Student: Here is the target, a DUF1877 domain-containing protein from Paenibacillus: MGMTGQYLAVTSEVLQSIRSEEVSIHSLETGLDIDKSWQALHYVLCGTIADGEPPLGLIVPMSGSHYIGHLSDMDVFALSPTEVEEALSAVEKITAAELKEQYDFADLLEQGVYPVMEDEDPEAFFEYIYEHFTAIRDFYAKVTAEGKQILFYIF

And the starting minibinder: DDDPNVRRWRFFRFIPVEDFGGMTAEEIFERYKDDPSMRAYRPPVVRIGQNGREYWLHEYRLPYREEDR

In silico complex, binder last:
Amino acid sequence: MGMTGQYLAVTSEVLQSIRSEEVSIHSLETGLDIDKSWQALHYVLCGTIADGEPPLGLIVPMSGSHYIGHLSDMDVFALSPTEVEEALSAVEKITAAELKEQYDFADLLEQGVYPVMEDEDPEAFFEYIYEHFTAIRDFYAKVTAEGKQILFYIF
Amino acid sequence: DDDPNVRRWRFFRFIPVEDFGGMTAEEIFERYKDDPSMRAYRPPVVRIGQNGREYWLHEYRLPYREEDR
């Protein structure tokens, strides 16, 4: 079993119901599951395991300024529709080659970035995180088109 | 004093400042620096959540467990 990063696209009304604990996150279908890629993506984009600066920190949002509390037994982060648009604008032009330039497998190992271990194939692991990066970009484009907010949490 | 035979991944938590009853970052670090399951990586820092509430950003190392992989 591992820890997976999960996104929901929600209206402001649904978000308010979640904040008030009238609705459990567990009762909603996940909008996107990026599996175990969340910490490695945040680190590659931002250079830290948490609290990465916008706009790149908004891709896997794990900062205090987006933290809305411990809800449904999970730490939950939220982005406004404007922040989703900002994140999309920042990454829609990033190519695989550009992301690869920031990718340093030895550093990921040294820094203890989840779920990296010595027996991973560095090329295969890059392809794994890049696939999820593109899934996030596509999801943010959809959410932007709908004018919704994003919740992120690790489950 | 990291044990070279124990692999550790870095994690974090946001914990309300009031849960530590006025402890300083250094006091919190001293309490957790030798914790066998949540070994503190560095002293925590204060962050302000979206709700205006203050939180310790507590970074820690978690021993590798196959079940977490």

How does it sit?

Tutor: The binder's first strand lays Trp9, Arg10 and Phe11 along the target's 111–117 stretch, with Phe12 and Phe14 on other loops. Binder Arg47 pairs with target Asp51, binder Gln50 holds target Tyr67's backbone, and the tail reaches the target's N-terminus. All structures and outcomes here are computed, with no experiment behind them.

Student: Sort the binder mutation Arg47Lys: stronger, weaker or no change?

Tutor: No change is predicted, so the start remains our baseline, which only an improvement replaces. On the second strand, lysine loses arginine's packing against target Asp51 but keeps the salt bridge, suggesting the charge matters most.

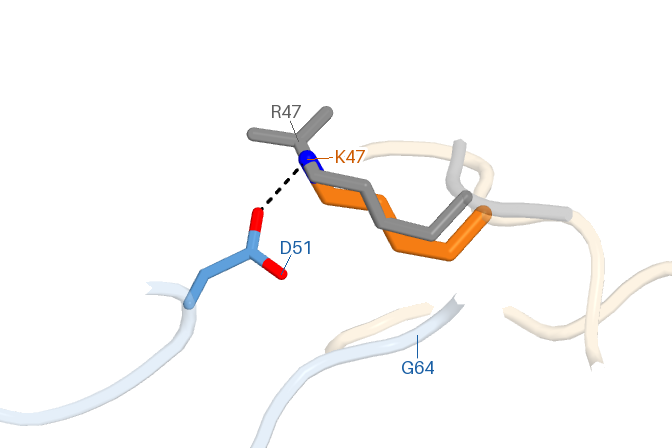
Arg47Lys near target Asp51 and Gly64, with the old side chain gray, the new one orange and target residues blue. These views use one predicted model apiece and draw its polar contacts as dashes; the description keeps to bonds found in a majority of the models.

Student: Claim: Gln50Phe and the baseline bind about equally. True or false?

Tutor: False; the variant is predicted to bind worse. This loop residue keeps its backbone bond to target Tyr67, but the ring cannot make glutamine's hydrogen bonds to target Arg19 and Ala78. Extra packing apparently doesn't compensate.

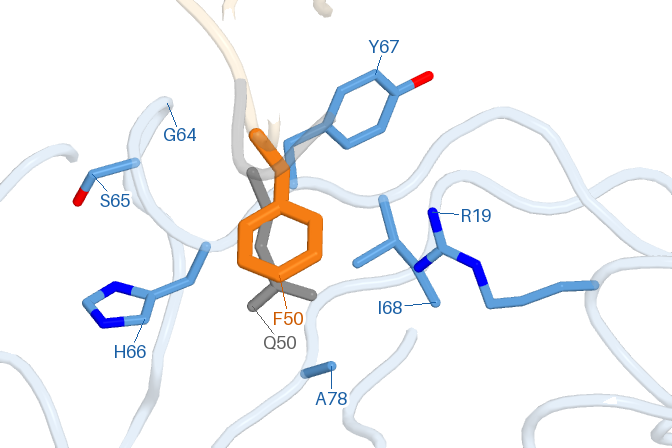
Gln50Phe with target Arg19, Tyr67, Ile68 and Ala78.

Student: Does Phe11Trp make this a better binder?

Tutor: No, it's predicted to be no different. The larger ring rests on the same target residues, Met3, Trp38 and Tyr114, so added bulk seems to buy nothing.

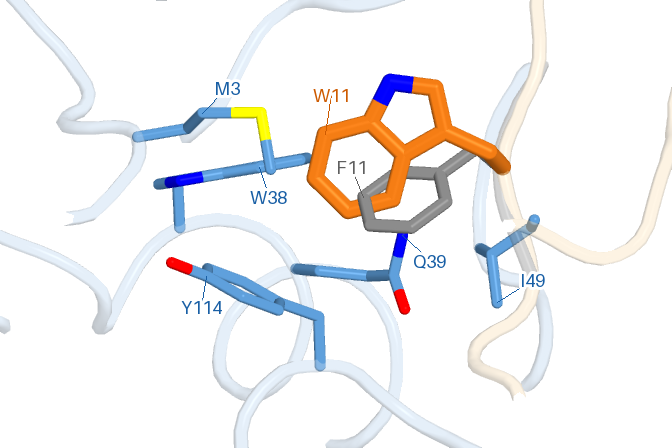
Phe11Trp with target Met3, Trp38 and Tyr114.

Student: Hypothetically, would Gly49His make binding worse or better?

Tutor: Worse, as modelled. Where this second-strand glycine only grazes the target, histidine presses on target Gly64, Ser65 and Tyr67. Neighboring binder Gln50 loses its hold on target Arg19, Tyr67 and Ile68, probably through crowding.

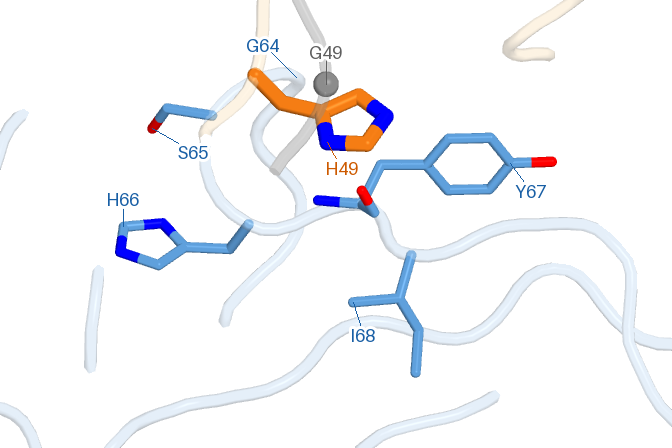
Gly49His with target Gly64, Ser65 and Tyr67.

Student: Should I expect Arg10Tyr + Leu57Val to leave binding intact, or change it?

Tutor: Expect a large change for the worse. Tyrosine keeps arginine's backbone bonds but drops its hydrogen bond to target Gln111. On the third strand, the shorter valine no longer reaches target Asp51, and binder Arg47 stops packing there too. Either mutation could be responsible.

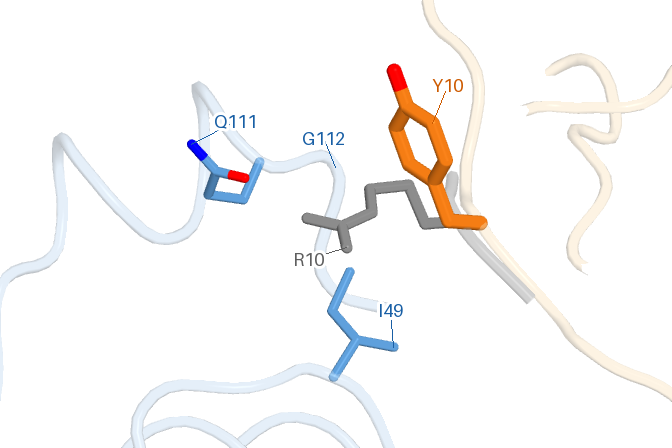
Arg10Tyr with target Ile49, Gln111 and Gly112.

Student: Which bin for Gln50Asn + Leu57Val: stronger, weaker or unchanged?

Tutor: Weaker, by prediction. Asparagine, one carbon shorter, loses glutamine's bonds to target Arg19, Tyr67 and Ala78, while valine again leaves target Asp51. Reach plausibly matters, though this step doesn't separate the two.

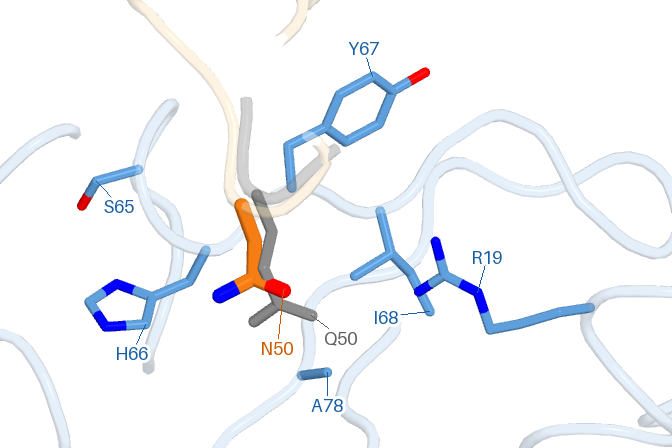
Gln50Asn with target Arg19, Ser65, His66 and Tyr67.

Student: True or false: Glu67Arg binds about as well as the baseline?

Tutor: True, in the predictions. This tail residue bonds to target Met1 backbone to backbone either way, which may be why reversing its charge is tolerated.

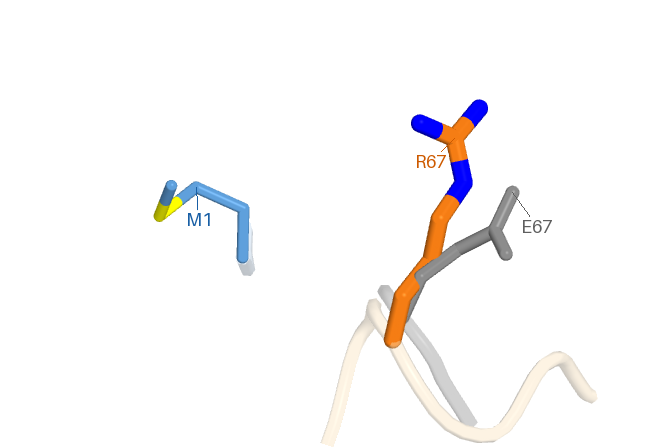
Glu67Arg beside target Met1.

Student: Does Arg8Tyr + Phe12Ile improve the binder?

Tutor: Yes, predicted binding improves, and this becomes the baseline. Binder position 8 only brushes target Gly112, before and after. Isoleucine stays on target Ala50 but gives up Met62, while binder Glu59 now meets target Ile49. These contacts don't clearly explain the gain or assign it to either mutation.

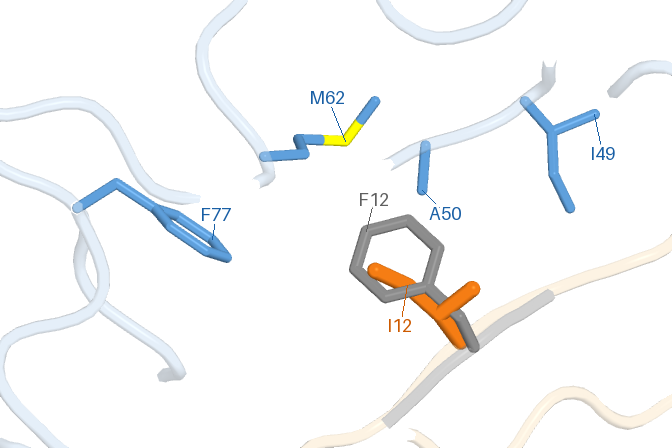
Phe12Ile with target Ile49, Ala50 and Met62.

Student: Would Arg10His + Ile48Leu make binding worse or better?

Tutor: Worse, the prediction says. Histidine retains the backbone bonds but loses target Ile49 and the hydrogen bond to target Gln111's side chain. Binder position 48 hardly engages either way, so I suspect the lost Gln111 bond, which tyrosine also lacks.

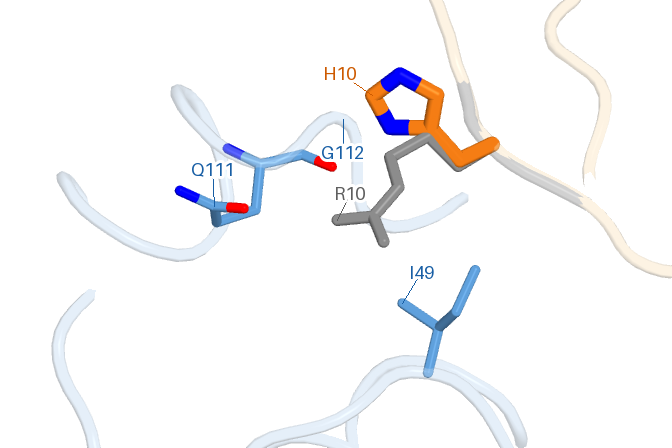
Arg10His with target Ile49, Gln111 and Gly112.

Student: Should Trp9Tyr + Asn51Leu leave binding intact, or change it?

Tutor: Expect a change for the worse. Tryptophan spans target Tyr114, Pro115 and Met117 and hydrogen-bonds to Val116's backbone. The smaller tyrosine bonds to target Pro115 instead and trades Met117 for Val113. Binder loop position 51 stays peripheral, making the ring swap the likelier cause, though it isn't isolated.

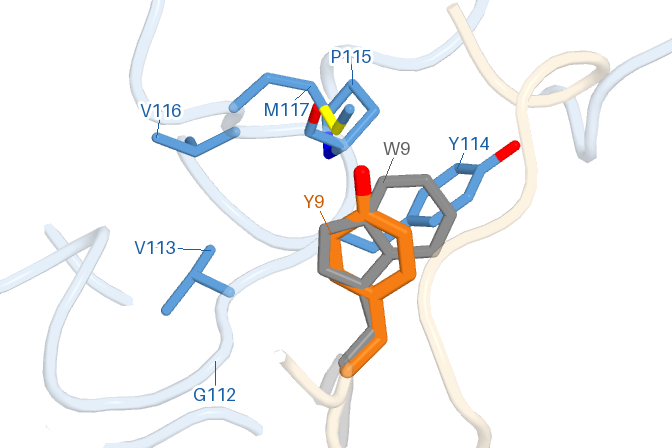
Trp9Tyr with target Tyr114, Pro115, Val116 and Met117.

Student: Sort Arg47Tyr + Glu66Phe: stronger, weaker or no change?

Tutor: Weaker, as computed. Tyrosine replaces the salt bridge to target Asp51 with a hydrogen bond. Phenylalanine removes a like charge near target Asp119 and settles on Met3, but binder Arg69 lets go of target Lys36 and Met117. The lost charge pair and tail contacts may outweigh the gains.

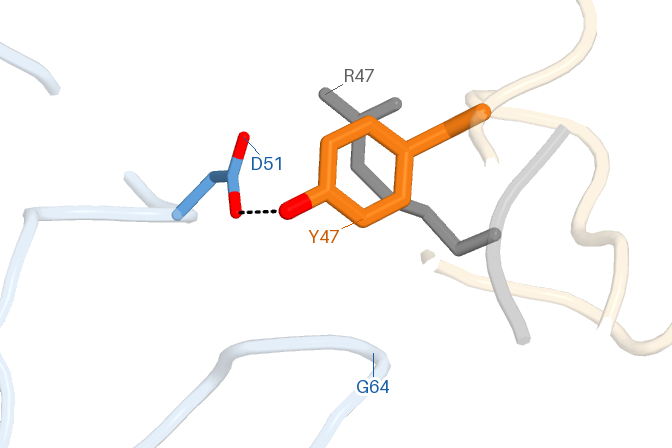
Arg47Tyr with target Asp51 and Gly64.

Student: Claim: Phe11Met and the baseline bind about equally. True?

Tutor: False; it is predicted to bind better and becomes the baseline. Methionine touches the same target trio, Met3, Trp38 and Tyr114, while binder Tyr64 and Glu67 gain bonds to the backbones of target Val116 and Gly2. A flexible hydrophobic chain perhaps fits here more comfortably than either ring.

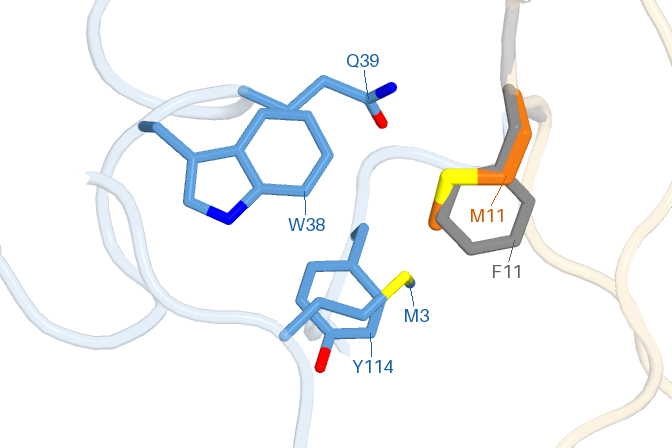
Phe11Met with target Met3, Trp38 and Tyr114.

Student: Does Ile12Phe + His58Tyr make it a better binder?

Tutor: No, predicted binding is about the same, so the baseline keeps Ile12. Phenylalanine regains target Met62, and third-strand position 58 makes no lasting contact either way. That hints that isoleucine isn't essential to the earlier gain.

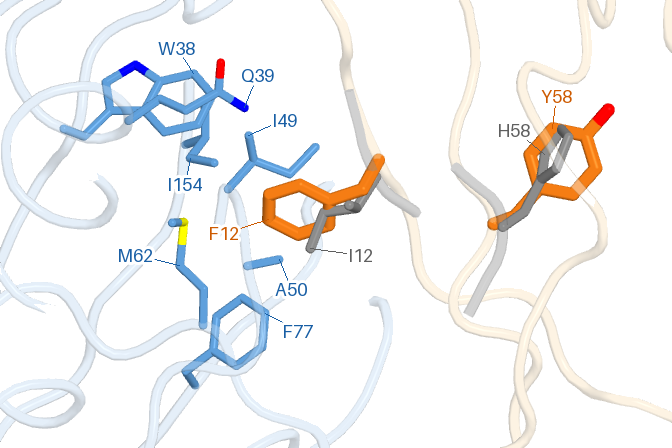
Ile12Phe + His58Tyr with target Ile49, Ala50, Met62 and Phe77.

Student: Hypothetically, is Arg7His + Tyr55His worse or better?

Tutor: Worse, by prediction. In the binder's opening loop, His7 loses arginine's salt bridge to target Glu118. On its third strand, His55 still lies against target Tyr67, but with a smaller, more polar ring. Both could contribute.

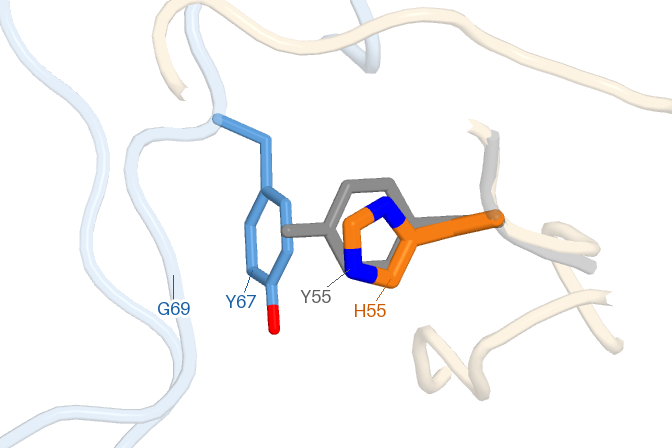
Tyr55His with target Tyr67 and Gly69.

Student: Should I expect Asp19Glu to alter binding?

Tutor: Expect it to stay intact. Neither acid at this binder loop position makes steady contact with the target, so the extra carbon probably has little to affect.

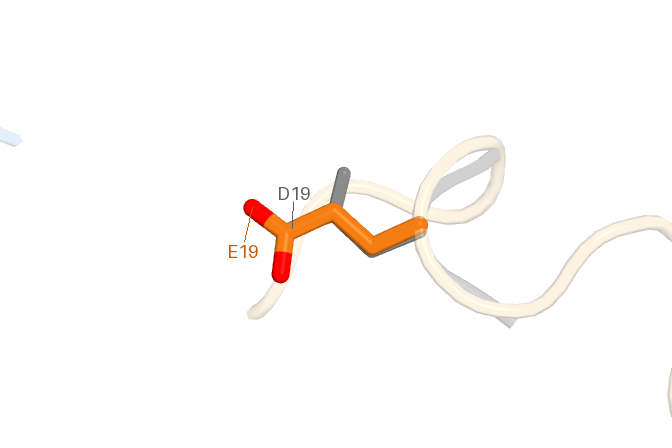
Asp19Glu, with no target residue close enough to draw.

Student: Where does Gly49Ala + Glu67Lys fall: stronger, weaker or unchanged?

Tutor: Far weaker, as predicted. Alanine leans on target Ser65, and binder Gln50 loses its bonds to target Arg19 and Tyr67, just as with Gly49His. Lysine shifts the tail's backbone bond from target Gly2 to Met1. Since arginine is tolerated there in an earlier step, I suspect the alanine, whose methyl may be enough to displace Gln50.

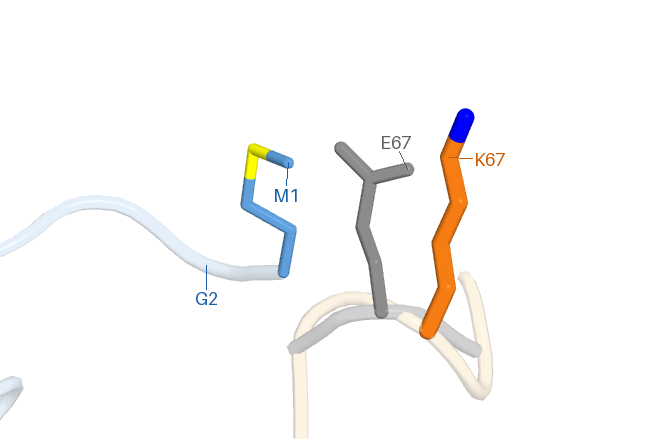
Glu67Lys with target Met1 and Gly2.

Student: True or false: Tyr55Phe + Arg65Glu matches the baseline?

Tutor: False; modelled binding is worse. Phenylalanine still meets target Tyr67, and binder position 65 remains marginal, so direct contacts explain little. Binder Glu67 and Asp68 do lose target Gly2 and Tyr114 respectively, so the charge reversal may unsettle the tail, though the missing hydroxyl could also matter.

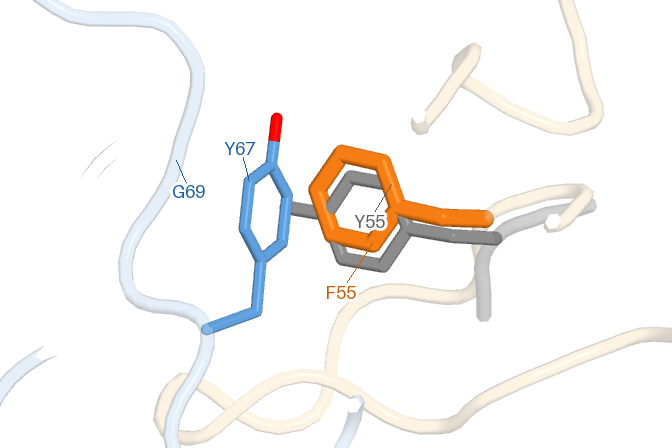
Tyr55Phe with target Tyr67 and Gly69.

Student: Does Arg47Lys make the present baseline a better binder?

Tutor: No, again no difference is predicted, and arginine stays. Lysine gives up the packing but preserves the salt bridge to target Asp51, which seems sufficient.

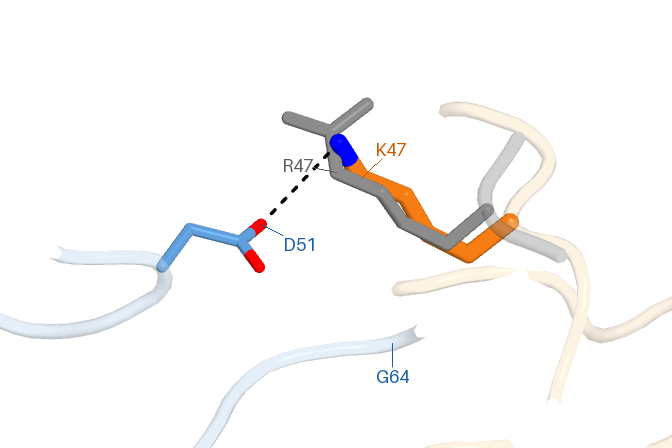
Arg47Lys with target Asp51 and Gly64.

Student: Which design comes out best overall?

Tutor: The one carrying Arg8Tyr + Phe11Met + Phe12Ile: DDDPNVRYWRMIRFIPVEDFGGMTAEEIFERYKDDPSMRAYRPPVVRIGQNGREYWLHEYRLPYREEDR

It is predicted to bind far better than the start, with a confidently modelled interface.

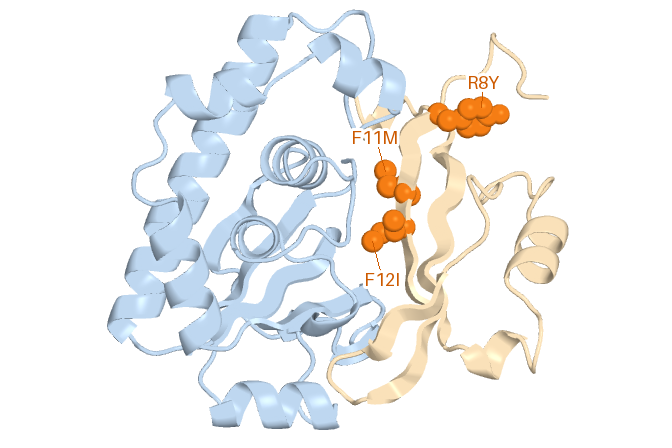
The final complex, target pale blue and binder pale orange, with side chains that differ from the start as orange spheres.

Student: So what does this target want from a binder?

Tutor: On the binder's first strand, the predictions favor tryptophan at 9 across target Tyr114 to Met117, arginine at 10 reaching target Gln111, and methionine over phenylalanine or tryptophan at 11. Position 12 appears to accept isoleucine or phenylalanine against target Ala50. Binder Tyr8 is carried forward without being isolated, and Phe14, resting on target Tyr67 and Phe77, is never varied.

Elsewhere they favor a positive charge at binder 47 for target Asp51, glycine at 49, and glutamine at 50, with the length and polarity to reach target Arg19. Paired mutations suggest, less firmly, keeping binder Arg7, Tyr55, Leu57 and Arg65. They argue against adding a side chain at 49, trading hydrogen bonds or salt bridges for aromatic bulk, and loosening the tail's hold on the target.